Client: What is the target, and where does the binder sit?

Consultant: It is a BIG2 domain-containing protein from Bacteroidales. The site spans a helix, neighbouring strands and loops, and is largely hydrophobic with some charged residues.

Client: The target sequence is: MVAVLFTALVGCSSNDDDFSISSPKSIEILSNETSQITCSDTKAVYSSKDEYIATVSENGLISAKRIGETYIDVNGQKSIKVTVKPLITSFTEPQLLFGATKDEVYSKVGTNYSTSNDSGIGYITTSGRVKGYVYLMEDGKVTAVCMLVSTIYIENLTNFLLERYMPATFSEENYTAIFINALSLEKTTIVIGEQVYSTSLMNVIYMPYDHKTSKSRGEEDKQKFINQANKIIKQLNLQ

The starting 78-residue minibinder is: QSFLFIQVKENLTELRNEIDDDLNEETEEMLKELLEIIDDFDDDDDDDDDEVEEELEKKFLKLLRNIIMKTFNKRAKK

A model of the two together, with the target as the first chain:
Amino acid sequence: MVAVLFTALVGCSSNDDDFSISSPKSIEILSNETSQITCSDTKAVYSSKDEYIATVSENGLISAKRIGETYIDVNGQKSIKVTVKPLITSFTEPQLLFGATKDEVYSKVGTNYSTSNDSGIGYITTSGRVKGYVYLMEDGKVTAVCMLVSTIYIENLTNFLLERYMPATFSEENYTAIFINALSLEKTTIVIGEQVYSTSLMNVIYMPYDHKTSKSRGEEDKQKFINQANKIIKQLNLQ
Amino acid sequence: QSFLFIQVKENLTELRNEIDDDLNEETEEMLKELLEIIDDFDDDDDDDDDEVEEELEKKFLKLLRNIIMKTFNKRAKK
């Protein structure tokens, strides 16, 4: 009789349909915030479908990392949808028109450019925190894209990028922070450089990346794009 | 006063208003140093000293770099 009661108590397993999650099936949290899963199974196994967006601890603590949507699996049977929302929305990122022709840039961005030549197309904005956009051109195709921002917003801009992209490295000599759009270079398709262009202007440069073709040329390509961008930015004659 | 000095002075003032009050001690010291240089240089009887303007520019760029680095590293390390 005691053995039967003991067997029944042991039979309250954590890995059956009998466990419950009192947390919502869908949650919204801000980047860098946490949310605790409440689960009846004290030995539940948690995993994140996409750790770029959100991670989960052994104890079920969700940590929001970057803007997006993912799922946290509980015992491989139930899922919680996690939406990481932006806190900083004061900058409008450019359209990343890699490989576009000039005519495609004009069609999608506008014909009201400030400068246009073989090296790039520069736009000045008249409202908001972004001062302008640059589409760098090589052989008639967009090869990189820039977002130009006043240095007075430097902390907000850096946090805006951290909400969206994985920090990779920092170069003191070039005043450049480097971000990537994945947890590893093998999965990265975009490299983002945050450059101090001058005492008044930041240049955020978006560059396409393919690990198979880019792994031996990363620094040379970055410097080439930065130099080309600087020439176009000078032509815009921003503060 | 030169265009660079005026630009740095205006940008530093606005930057100070935009930065979190919880900056680390090193960044606050850099801000105070720059503001002191500006206050001393803002004497109206001189002052076309290009060396002072270059030093001011260098220090301001260093401040900007420090802000990026601290923000980047603080969150990247977590």

Consultant: Binder helices 1 and 3 form most of the interface. All structures and outcomes here are computed, so experiments might show something different.

Client: Each trial is compared with the best design so far, the parent. What does N11H+L15W+R65K do in trial 1?

Consultant: In helix 1, N11 and L15 touch target I152, and N11 hydrogen-bonds to the backbone of target T199. In helix 3, R65 meets target Y175. The variant is a much poorer predicted binder. Binder K65 gains a salt bridge to target E172, but H11 loses the backbone bond. That loss, or tryptophan's bulk, may be responsible.

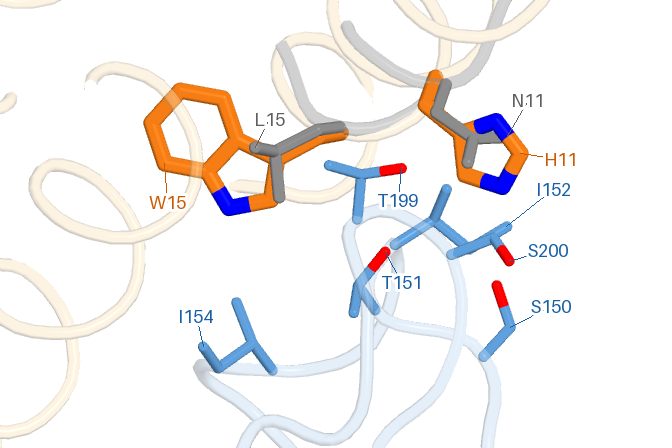
N11H and L15W near target I152, I154 and T199, with old side chains gray, new ones orange and target residues blue. The close-ups each come from a single predicted structure, whose polar contacts are dashed; the discussion ignores those that don't recur across predictions.

Client: And D40E+R75Y in trial 2?

Consultant: D40, in helix 2, has no lasting target contact, while R75, in helix 3, hydrogen-bonds to target S31 and touches N32 and L162. The pair is expected to hurt. Y75 retains only target L162, so lost polar contact may contribute.

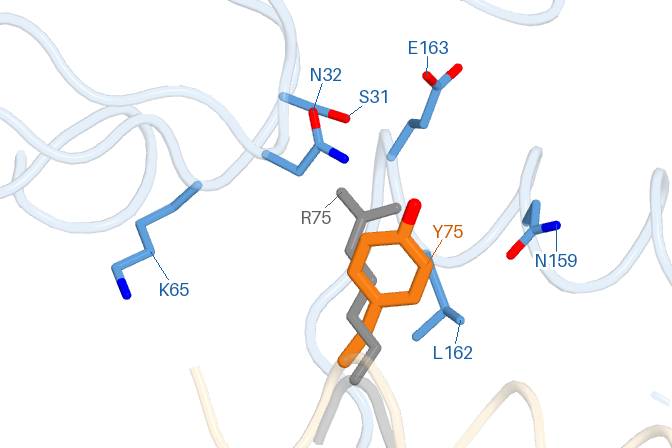
R75Y near target S31, N32 and L162.

Client: What about trial 3, V8I+I19L+E28K?

Consultant: V8, in helix 1, rests on target T199, loop residue I19 meets target E155, and E28, in helix 2, is off the interface. This is a better predicted binder and becomes the parent. The replaced positions keep the same partners, so contacts don't explain the gain.

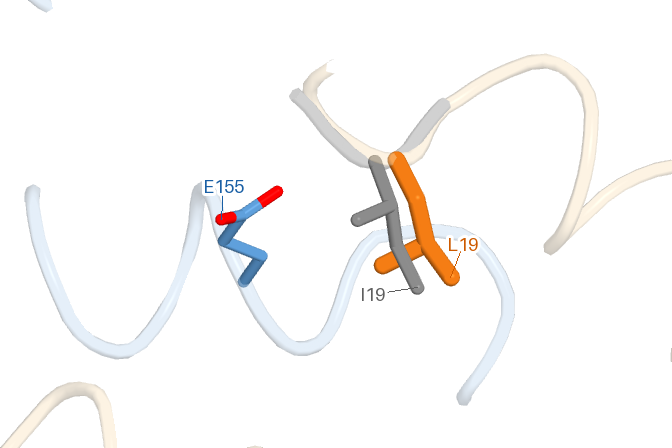
I19L beside target E155.

Client: How does I67H+F72M fare in trial 4?

Consultant: Both lie in helix 3, I67 against target I154 and E155, and F72 in a target patch including P167, F170, A177 and F179. These replacements are expected to hurt badly. H67 keeps its neighbours, but M72 loses target T169, F170 and I178. Thinner packing and a polar histidine beside target I154 are both plausible causes.

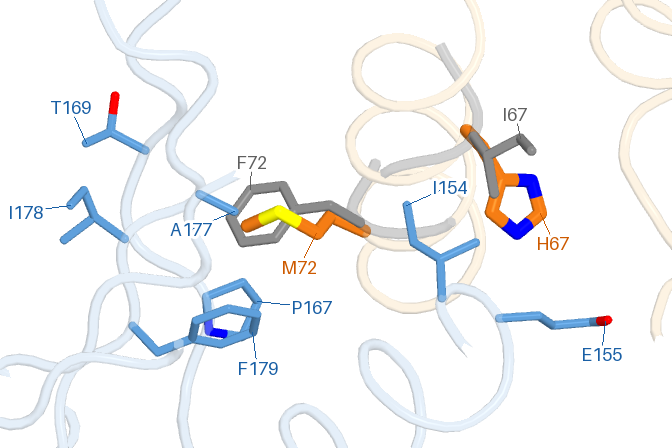
F72M and I67H with target I154, E155, P167 and F179.

Client: Trial 5 is L19R+F60L. What happens?

Consultant: L19 leans on target E155, and F60, in helix 3, on target T199. The result is a far poorer predicted binder. L60 keeps its partner, but R19 only grazes target N156, and binder D20 loses its backbone hydrogen bond to target E155. The loop probably shifts out of place.

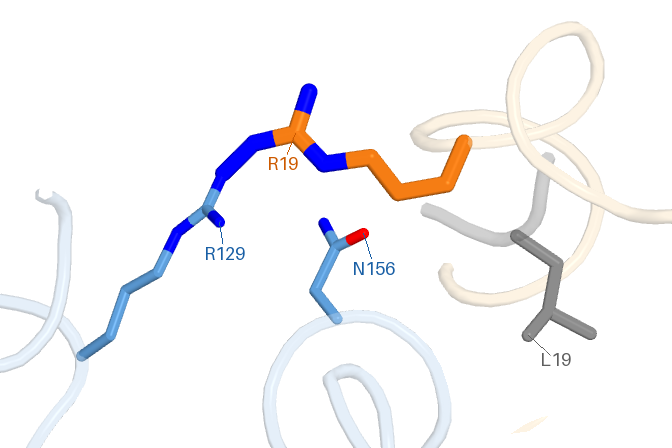
L19R near target R129 and N156, with the old binder laid onto the new pose.

Client: And trial 6, I8H+L19D?

Consultant: I8 contacts target T199, and L19 target E155. Together the replacements are expected to hurt greatly. H8 keeps its contact, but D19 holds none, and the backbone bond from binder D20 disappears again. With either charge at position 19 that bond is lost, suggesting that a hydrophobic side chain seats the loop.

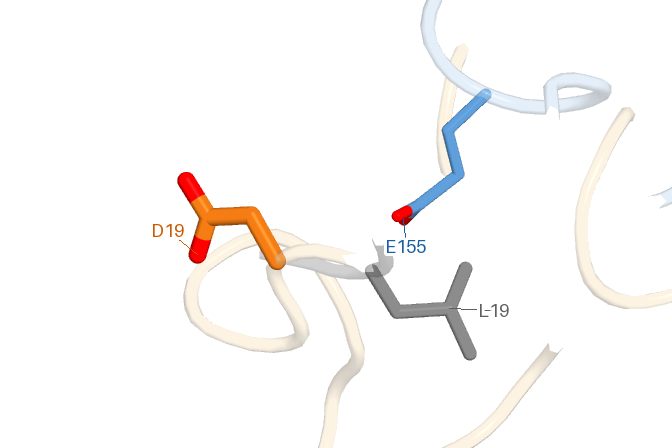
L19D with target E155.

Client: What comes of F60V+I67K+A76Y in trial 7?

Consultant: Along helix 3, F60 touches target T199, I67 target I154 and E155, and A76 target P167. This is a much poorer predicted binder. V60 keeps its partner, K67 forms a salt bridge with target E155, and Y76 adds target L162. However, binder L19 and D20 lose their hold on E155, so the lysine may compete with the loop.

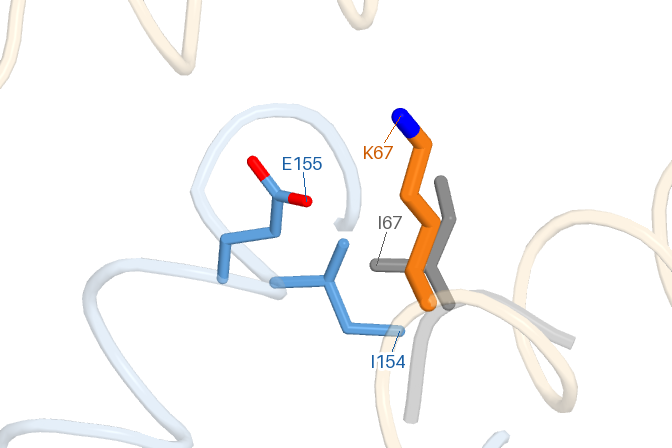
I67K beside target I154 and E155.

Client: How about E14K+T71V, trial 8?

Consultant: E14, in helix 1, lies against target I152, and T71, in helix 3, against target T158. The combination is expected to hurt. Both contacts persist and V71 adds target E155, but binder F72 and A76 lose target F170 and P167 respectively. Helix 3 may sit less snugly.

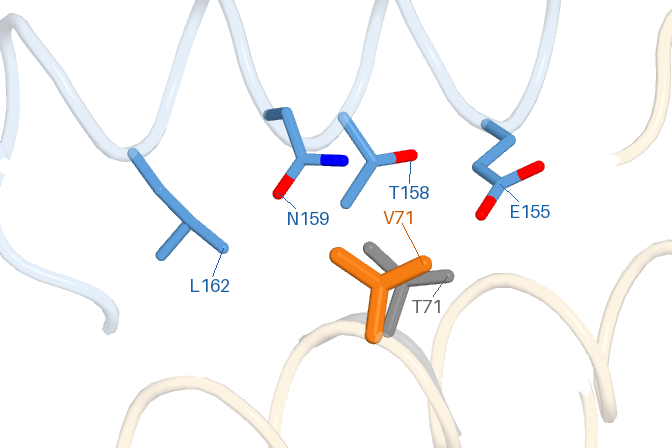
T71V among target E155, T158, N159 and L162.

Client: What does E18L+L64V do in trial 9?

Consultant: E18, in helix 1, forms a salt bridge with target R129 and touches I152 and Y153. L64, in helix 3, nestles among target T151, I154, V196 and T199. A poorer predicted binder results. L18 cannot make the bridge, and the shorter V64 reaches only target I154 and V196. Either loss could matter.

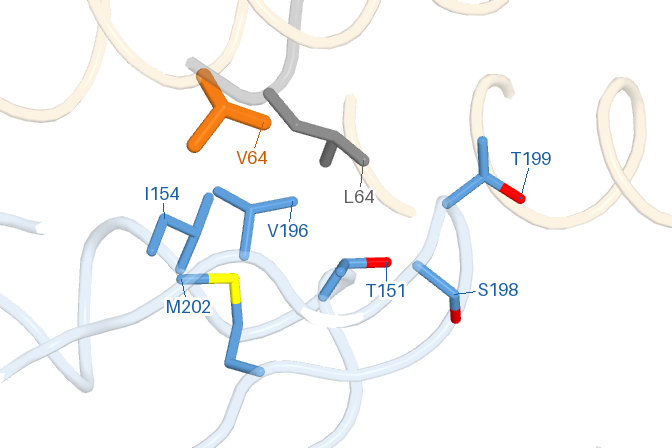
L64V among target T151, I154, V196 and T199.

Client: And D20S+L31I in trial 10?

Consultant: Loop residue D20 bonds through its backbone to target E155, bringing two negative charges close. L31, in helix 2, is off the interface. The pair is expected to help and is carried forward. S20 keeps the backbone bond and adds a side-chain one, while binder Q7 regains a hydrogen bond to target T199. Trading repulsion for a hydrogen bond is the likely benefit, though L31I may contribute.

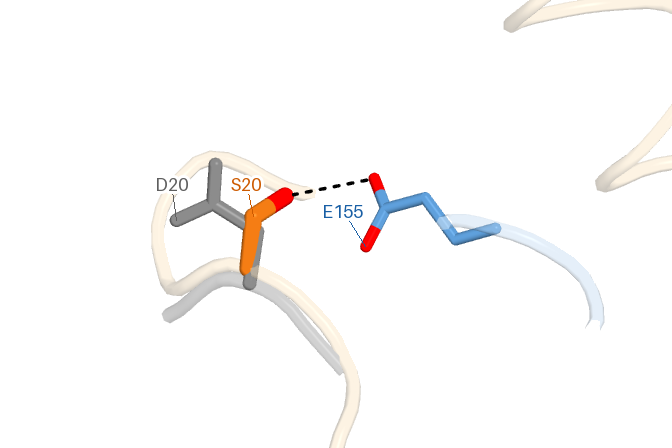
D20S beside target E155.

Client: Trial 11 brings L34V+N73Y. What follows?

Consultant: Neither L34, in helix 2, nor N73, in helix 3, touches the target consistently. Predicted binding is about unchanged, and the parent stays. Y73 reaches target F170, but an extra contact apparently need not bring a gain.

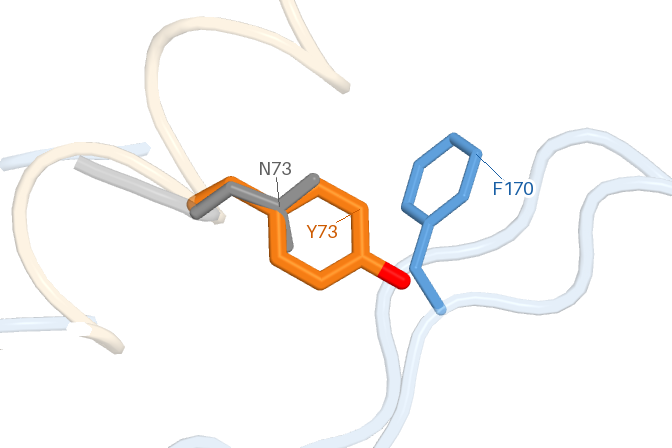
N73Y near target F170.

Client: What about L4F+E14R+R75E in trial 12?

Consultant: L4, in helix 1, brushes target T199, and E14 touches target I152. R75 bonds to the backbone of target S31 and meets L162. This set is expected to hurt. F4 has no stable contact, R14 keeps its partner, and E75 loses the hydrogen bond. Binder Q7 and N11 also lose contacts, so the cost could arise at either end of the interface.

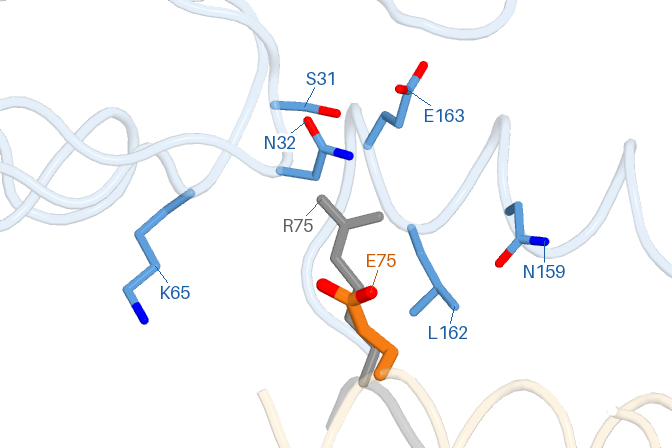
R75E near target S31, L162 and E163.

Client: And trial 13, L34V+R75G?

Consultant: L34 is off the interface, and R75 engages target S31 and L162. The variant is a better predicted binder and becomes the parent. G75 only skims target L162 and P167, while binder K78 takes over the bond to the backbone of target S31. That may compensate for losing arginine, although neither replacement is tested alone.

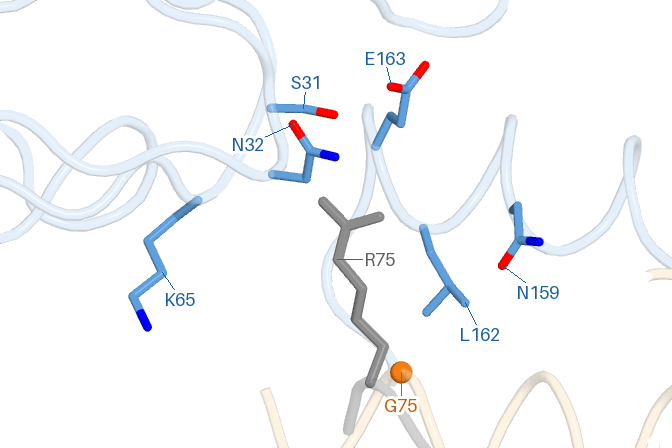
R75G near target S31, N32 and L162.

Client: How does L23I+F72I+G75Y do in trial 14?

Consultant: Loop residue L23 has no regular partner, F72 fills its hydrophobic patch, and G75 skims target L162 and P167. Predicted binding stays roughly level, so the parent is retained. I23 grazes target E155, and I72 covers less, touching target L162, P167 and F179. Y75 hydrogen-bonds to the backbones of target K65 and L162, perhaps offsetting that loss.

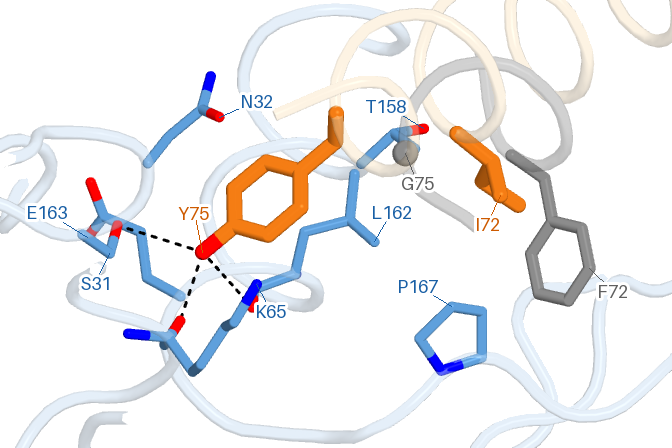
F72I and G75Y with target K65, L162 and P167.

Client: What happens with L64S+R65V+M69I in trial 15?

Consultant: In helix 3, L64 sits among target T151, I154, V196 and T199, R65 meets target Y175, and M69 target F170. The replacements are expected to hurt severely. V65 adds target F170, but I69 loses it, and S64 keeps only target V196. As with valine earlier, a smaller residue at 64 probably leaves its pocket underfilled.

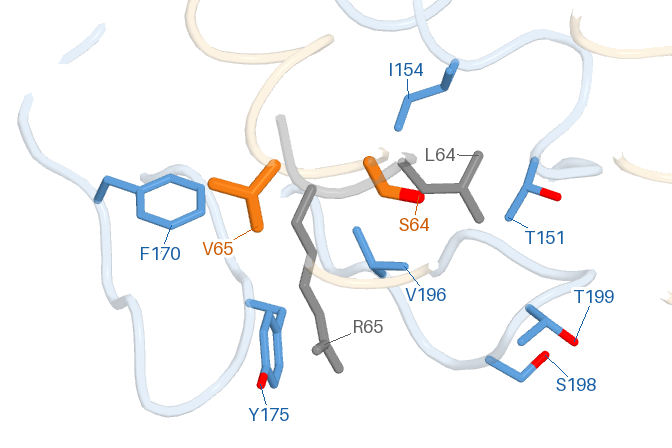
L64S and R65V with target I154, F170, Y175 and V196.

Client: Which design is best overall?

Consultant: The one from trial 13, carrying V8I+I19L+D20S+E28K+L31I+L34V+R75G. It is a far better predicted binder than the start, with a confidently modelled interface: QSFLFIQIKENLTELRNELSDDLNEETKEMIKEVLEIIDDFDDDDDDDDDEVEEELEKKFLKLLRNIIMKTFNKGAKK

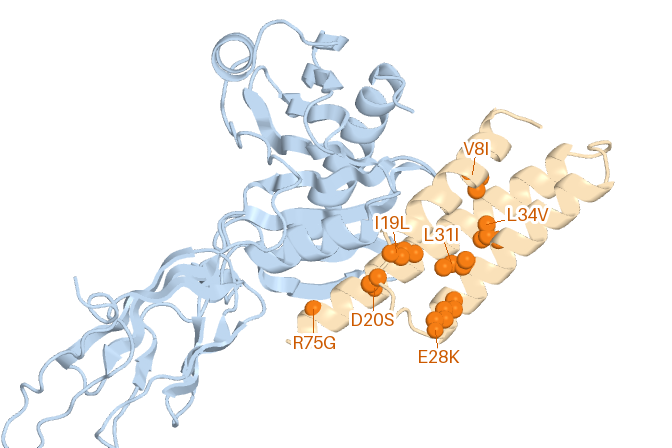
The whole final complex, with the target pale blue, the binder pale orange and side chains that differ from the start as orange spheres.

Client: So what does this target want from a binder?

Consultant: The predictions favor a hydrophobic face on binder helix 3, with L64, I67 and I68 around target I154, and F72 over target P167 and F179. In helix 1, they favor Q7 and N11 hydrogen-bonding to target T199, and an acidic E18 paired with target R129. Beside target E155, they prefer a hydrophobic residue at binder position 19 and a small, neutral hydrogen-bond donor at 20. Binder position 75 can do without arginine when other contacts hold that edge.

The predictions argue against shrinking binder position 64, charging 19, making 67 polar, or gaining a salt bridge at the expense of existing backbone bonds. Because the replacements come in groups, each preference remains an inference.